An aspartate, its negative charge displayed on a helix among leucine, valine and alanine side chains, marks this site on the HigA family addiction module antidote protein of Acetobacter orientalis. The binder is a nanobody. Every structure and binding outcome here comes from computer modelling, not measurement.

Target sequence: MLSNPRPTSTLTRHHHNPTHPGTLLREDVLPAYGATEANVAAQLGIKAQTLAGILAARQPVTPAIAARLGILFGNGPALWLGLQAQYDRVQYTQATD

Starting nanobody: DVQLVESGGGVVQPGGSLRLSCVASGYTSSDLFMGWYRQAPGKEREKVAHIFGGGNQNYADSAKGRFTISRDESKNTVYLQMNSLRPEDTAAYYCRALTFGKLPRYWGQGTLVTVSS

Predicted complex (target, then binder):
């Protein structure tokens, strides 16, 4: 019976800012991928501390990291660059207010 | 913008097989992942299987060895081949896609699978 078909886990945006690519990684992508943070950092060729900063939305996904993410997940760099650019654009717009 | 249509559900006996299909339309160029979830009556929706743009697959423990996720990119379709079905697999099965810049995440309307003698 489909009395309540929607799951409780929704990543609905509740604020003006778009989702940081690190938040998407932490909440959706890594759980679906099924690898540890240490394994992912190694595959990206970055320090675990750098990955942790990205996952906490404290550090940006740089063009170099976007390229590595695109290889790792097979979707190319454009998604990661676009998410970061959307995030940066909103932060910049709000800062100039 | 993005629509997901699931099909292939039905009633089968234990040990039987079904193949679910999920046809996606609309914006899908980001192809981060597509996957299958299920929700039994009175329970929370749970992960079944995911497939990424690079082909990597991940399965819930309950699905390993029995279910296979696959994708036909020419038809923009993701499949779930379910073998050795058990009564506890009875649930509504939902397709999910996570695409570039589009929130909330896209879900289909579901297809019902019933496994009973």
């Amino acid at each position: 019976m489909l009395s309540n078909p929607r799951p409780t886990s929704t990543l609905t945006r509740h604020h003006h800012n778009p989702t940081h690519p690190g938040t998407l990684l932490r909440e959706d992508v890594l759980p679906a991928y099924g690898a540890t943070e240490a394994n992912v950092a190694a595959q990206l060729g970055i320090k675990a501390q750098t990955l942790a900063g990205i996952l906490a939305a404290r550090q940006p996904v740089t063009p170099a990291i976007a390229a590595r993410l695109g290889i790792l997940f097979g979707n190319g760099p454009a998604l990661w660059l676009g998410l970061q650019a959307q995030y940066d654009r909103v932060q910049y717009t709000q800062a100039t207010d | 913008d993005v629509q997901l249509v699931e099909s292939g559900g039905g009633v089968v006996q234990p040990g039987g097989s079904l193949r679910l299909s999920c046809v996606a339309s609309g914006y899908t160029s980001s192809d981060l992942f597509m996957g299958w979830y299920r929700q039994a009556p009175g329970k929370e929706r749970e992960k079944v299987a995911h497939i990424f743009g690079g082909g990597n697959q991940n399965y819930a423990d309950s699905a390993k060895g029995r279910f296979t996720i696959s994708r036909d990119e020419s038809k923009n379709t993701v499949y779930l081949q379910m073998n050795s079905l058990r009564p506890e697999d009875t649930a509504a099965y939902y397709c999910r896609a996570l695409t570039f810049g589009k929130l909330p995440r896209y879900w289909g309307q579901g297809t019902l699978v019933t496994v009973s003698s």

Numbering runs sequentially along each chain, not by an antibody scheme. Edits are always in the binder, and each design is compared with the baseline, the best design so far.

Do S to P at position 30 and L to E at position 98 do anything to predicted binding? Yes, they weaken it. In CDR3, L98 rests against the target's L24 and that aspartate, D28, while S30 in CDR1 only grazes the target. The variant has no reliable pose. Glutamate may be repelled by D28, though proline could also distort CDR1.

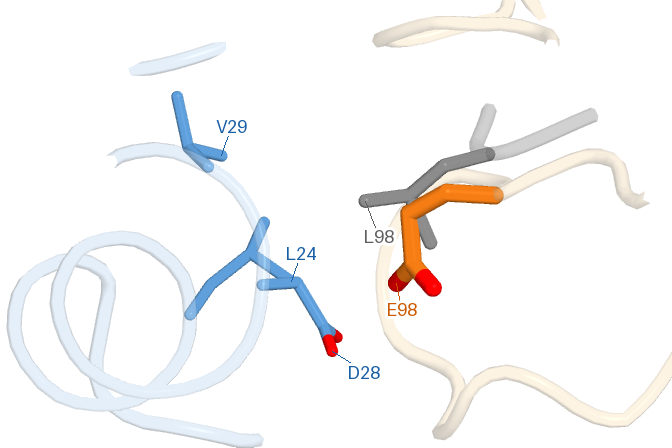
L to E at position 98 beside target L24, D28 and V29, with the old side chain gray, the new one orange and target residues blue. These views use one predicted model apiece and draw its polar contacts as dashes; the text goes by what most predictions agree on, which may be fewer bonds.

Can F to A at position 52 and N to W at position 56 be made without losing predicted binding? No, binding likely drops. In CDR2, F52 lies against target V29, A32, Y33 and F73, and N56 touches Y33. The model cannot place the variant confidently. Alanine probably leaves this hydrophobic patch uncovered, and tryptophan may add crowding.

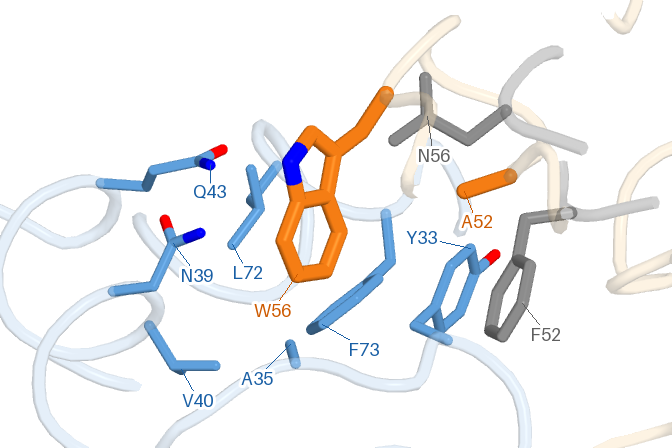
F to A at position 52 and N to W at position 56, near target Y33, L72 and F73.

If the binder carried G to F at position 53 and L to S at position 98, would predicted binding get stronger? No, it would weaken instead. G53 skims target F73 and G74, and no dependable pose survives the edits. A ring may not fit there, and serine offers target L24 little nonpolar surface.

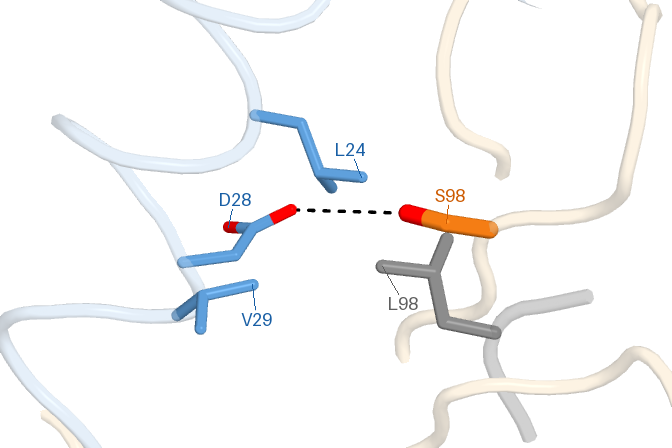
L to S at position 98, with target L24, D28 and V29.

With N to A at position 56 and F to L at position 100, does the binder gain or lose predicted affinity? Neither; it stays about the same. Alanine gives up target Y33, and leucine in CDR3 keeps target L79 but not G82 as the pose shifts. Neither original side chain seems essential. The starting design remains the baseline.

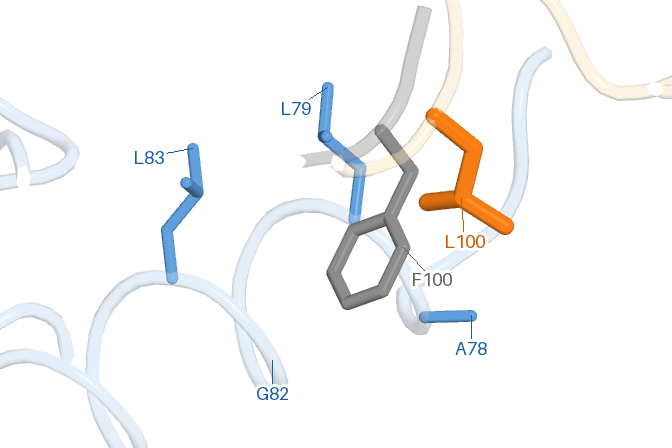
F to L at position 100, with target L79, G82 and L83.

Could R to W at position 96 and F to L at position 100 boost binding in the model? Yes, they likely do, and this becomes the baseline. In CDR3, R96's salt bridge to target D28 gives way to tryptophan packing, and L100 moves onto target G82 and L83. In the shifted pose, binder N58 hydrogen-bonds to the target's A32 backbone and binder P104 meets L24, though some packing on V29 goes. The new fit apparently outweighs the salt bridge, but neither edit is isolated.

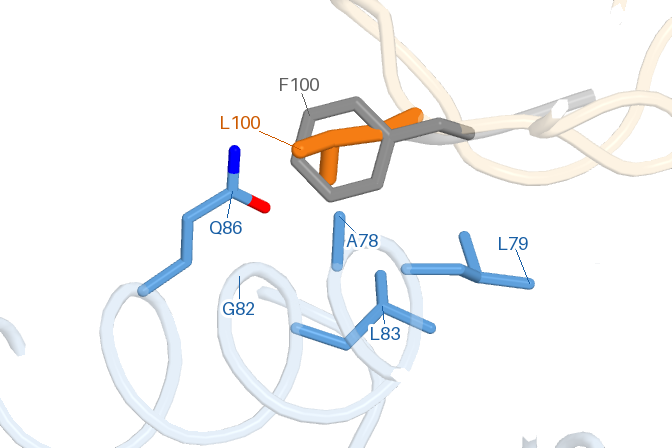
F to L at position 100, with target G82, L83 and Q86.

Were the binder to carry S to G at position 30, L to R at position 100 and R to Q at position 105, how would it fare? It is predicted to be far worse, with no trustworthy pose. In the baseline, R105 of CDR3 forms salt bridges with target E27 and D28, which neutral glutamine cannot do. Arginine also replaces L100's nonpolar contact, and glycine may loosen CDR1.

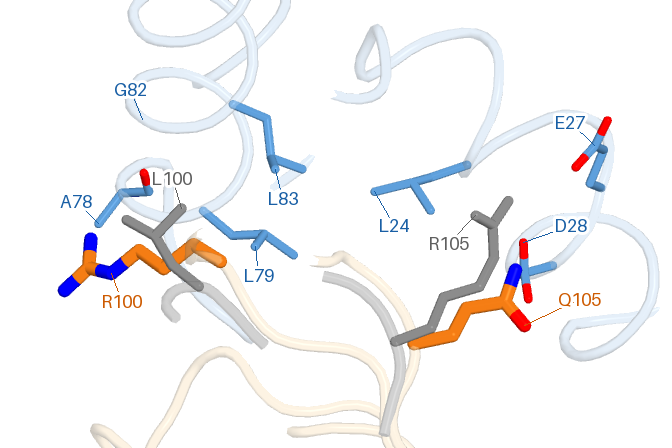
L to R at position 100 and R to Q at position 105, laid onto the baseline pose near target E27, D28 and L83.

Do W to Y at position 96 and L to S at position 103 change predicted binding at all? Yes, they strengthen it, and both enter the baseline. Tyrosine keeps tryptophan's packing on target D28 and adds a hydrogen bond, a natural role for a hydroxyl beside a carboxylate. Position 103 in CDR3 has no lasting contact either way, so tyrosine is the likelier cause.

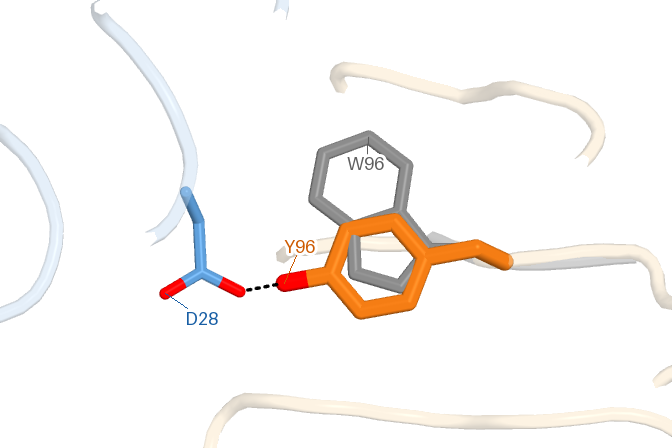
W to Y at position 96, beside target D28.

Can the binder take L to D at position 98 and S to G at position 103 and keep its predicted binding? No, binding likely drops sharply. L98 had covered target L24, and the variant's placement is now uncertain. Aspartate plausibly removes that packing and brings like charge near target D28, while glycine may slacken the loop.

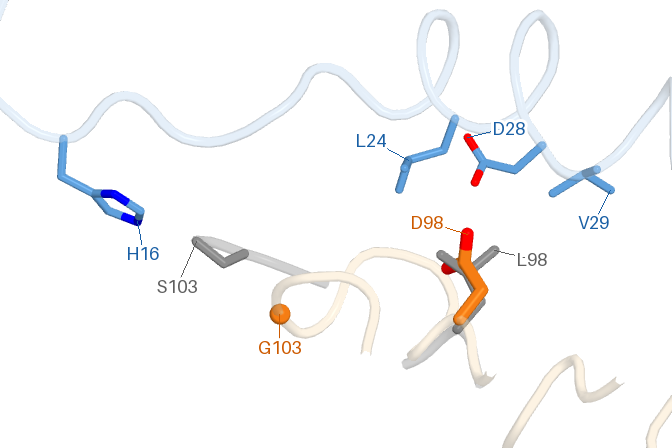
L to D at position 98 and S to G at position 103, laid onto the baseline pose near target H16, L24 and D28.

Would H to I at position 50, F to I at position 52 and G to M at position 53 make predicted binding stronger? No, it would weaken. I50 adds target Y33, but I52 loses A32, and M53 lacks glycine's backbone hydrogen bond to F73. The pose shifts, breaking bonds from binder K47 and N58 to the target's P31 and A32 backbone. Extra hydrophobicity in CDR2 seems a poor trade for that geometry.

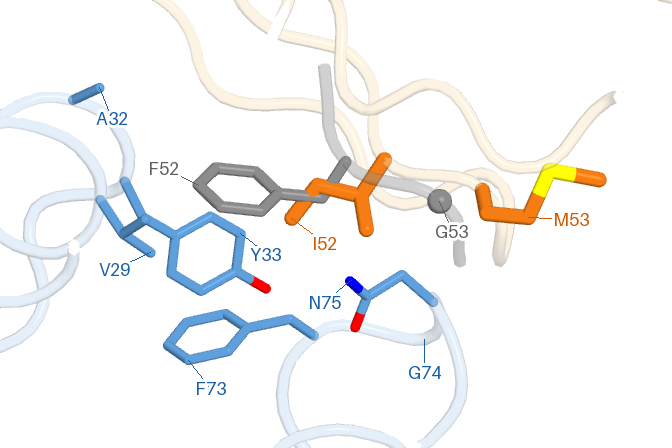
F to I at position 52 and G to M at position 53, with target A32, Y33 and F73.

Is predicted affinity gained or lost with L to M at position 98 and L to K at position 100? Neither; it is conserved, and the baseline stands. Methionine keeps target L24 and reaches D28 and V29. Lysine trades target G82 and L83 for L79, probably using its hydrocarbon stem, and binder G101 loses its backbone bond to Q86. Gains and losses may cancel.

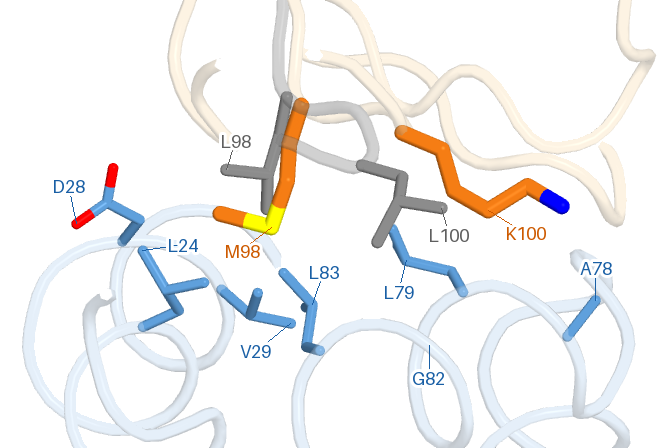
L to M at position 98 and L to K at position 100, with target L24, V29, L79 and L83.

Could L to D at position 98 and R to A at position 105 improve modelled binding? No, they likely reduce it greatly, and no convincing pose emerges. Both original residues pack on target L24, and R105 pairs with E27 and D28. Removing a positive charge while adding a negative one probably suits this acidic helix badly.

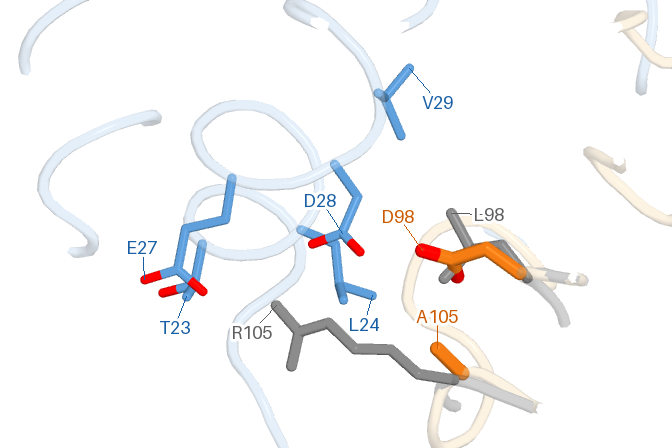
L to D at position 98 and R to A at position 105, laid onto the baseline pose near target L24, E27 and D28.

How would a binder with F to Y at position 33 and R to M at position 105 fare? Likely far worse than the baseline, and the model finds no firm placement. Methionine can mimic arginine's stem but not its salt bridges. F33 in CDR1 sits on target A32, where an added hydroxyl may also be costly.

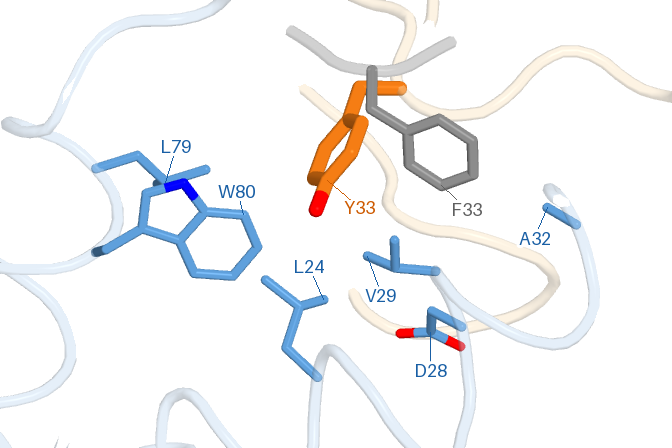
F to Y at position 33, with target D28, V29 and A32.

Do N to H at position 58, K to S at position 102 and S to L at position 103 affect predicted binding? Not really, so the baseline is kept. Histidine preserves the hydrogen bond to the target's A32 backbone and extends to G34. S102 loses only glancing contacts, and L103 touches target H16. The extra packing brings no evident net benefit.

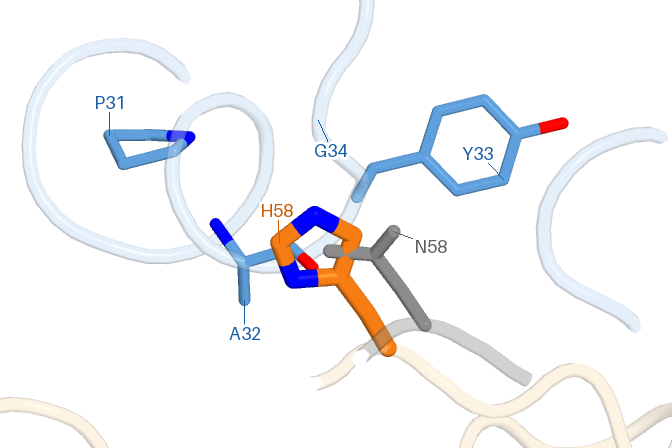
N to H at position 58, with target A32, Y33 and G34.

Can S to Y at position 30, T to I at position 99 and S to N at position 103 go in without costing predicted binding? Yes, binding should improve, and all three join the baseline. Y30 and N103 make no persistent contact, and I99 in CDR3 only brushes target L79, as threonine did. The contacts do not explain the gain.

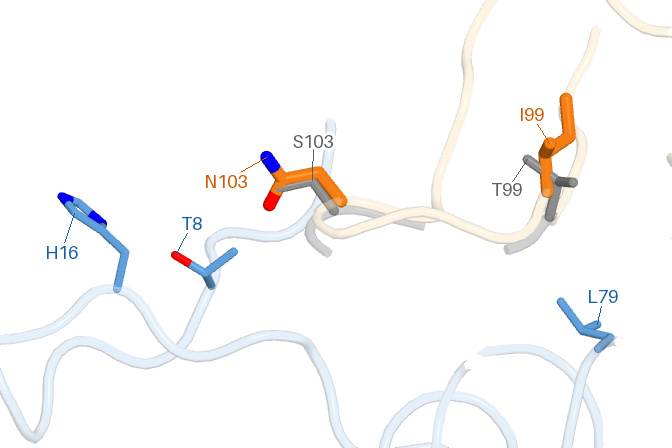
T to I at position 99 and S to N at position 103, near target H16 and L79.

With F to W at position 52 and G to F at position 53, would predicted binding strengthen? No, it would weaken. W52 adds target V29 to its existing partners, and F53 packs on N75 but forfeits the backbone bond to F73. New hydrogen bonds elsewhere do not compensate, which suggests that glycine's close approach matters more than added bulk.

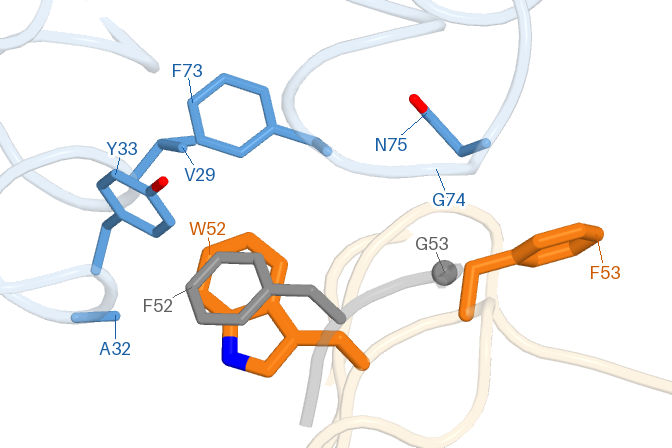
F to W at position 52 and G to F at position 53, with target V29, F73 and N75.

Does the binder gain or lose predicted affinity with F to V at position 33 and G to S at position 54? It loses affinity. S54 gains packing and a backbone bond with target F73, but valine scarcely reaches A32, where F33 covered both V29 and A32. CDR3 also lets go of target G82, L83 and Q86, so CDR2's gains may come at the other loops' expense.

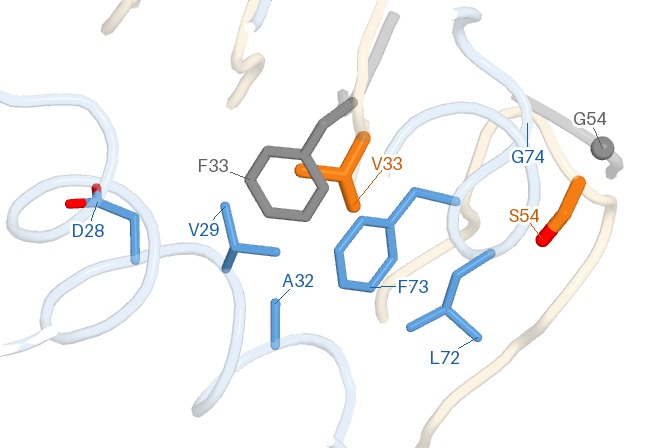
F to V at position 33 and G to S at position 54, with target V29, A32 and F73.

Could Y to G at position 30, Y to W at position 96 and N to S at position 103 boost modelled binding? No, they likely cut it sharply. Tryptophan loses the hydrogen bond and most of the packing with target D28, and binder F33 moves from A32 to F73, N75 and W80. This supports a role for Y96, though G30 may contribute by loosening CDR1.

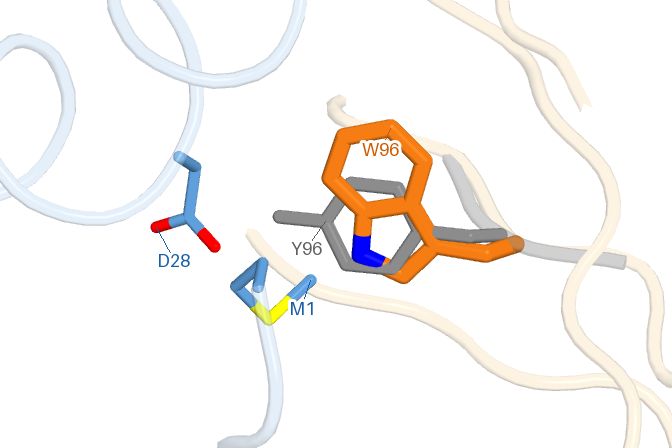
Y to W at position 96, with target M1 and D28.

Were the binder to carry F to Y at position 33, N to D at position 58 and G to Y at position 101, how would it compare? It is predicted to be far worse. Binder Y33 adds contact with target D28, but D58 loses the hydrogen bonds to the target's A32 and Y33 backbone, plausibly because aspartate cannot donate them. Y101 loses glycine's bond to target Q86, and L100 leaves G82.

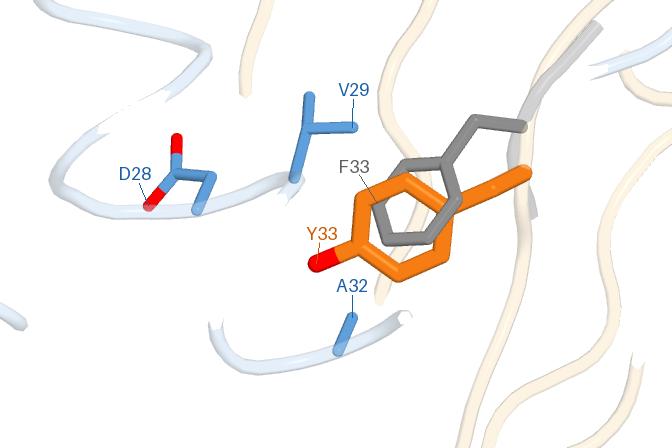
F to Y at position 33, with target D28, V29 and A32.

The best design overall combines Y30, Y96, I99, L100 and N103. It has a confidently modelled interface and is predicted to bind far better than the starting nanobody.

Final sequence: DVQLVESGGGVVQPGGSLRLSCVASGYTSYDLFMGWYRQAPGKEREKVAHIFGGGNQNYADSAKGRFTISRDESKNTVYLQMNSLRPEDTAAYYCYALILGKNPRYWGQGTLVTVSS

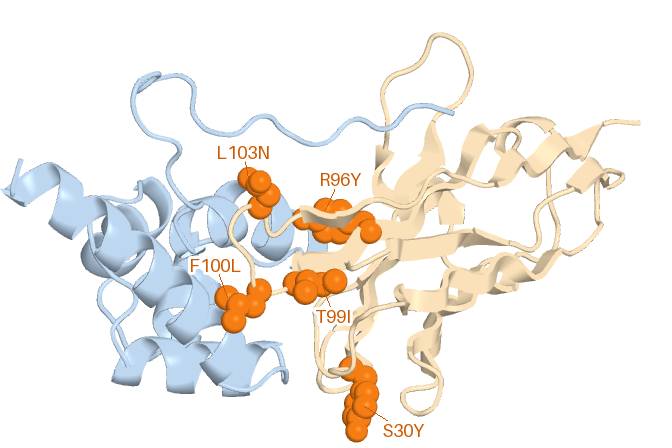
The final complex, with the target pale blue, the binder pale orange and side chains that differ from the start as orange spheres.

The predictions favor meeting the target's acidic E27 and D28 with arginine at binder position 105 and a hydrogen-bonding tyrosine at 96. They favor leucine or methionine at 98 against target L24, leucine at 100 against G82 and L83, and phenylalanines at 33 and 52 over the V29, A32, Y33 and F73 patch. Glycines at 53 and 101 and a hydrogen-bond donor at 58 preserve the polar contacts.

Because edits come in groups, individual effects remain inferences. Still, the predictions argue against acidic or small polar residues at 98, an uncharged 105, bulk at 53, glycine at 30 and replacing either phenylalanine, even when a substitution adds contacts.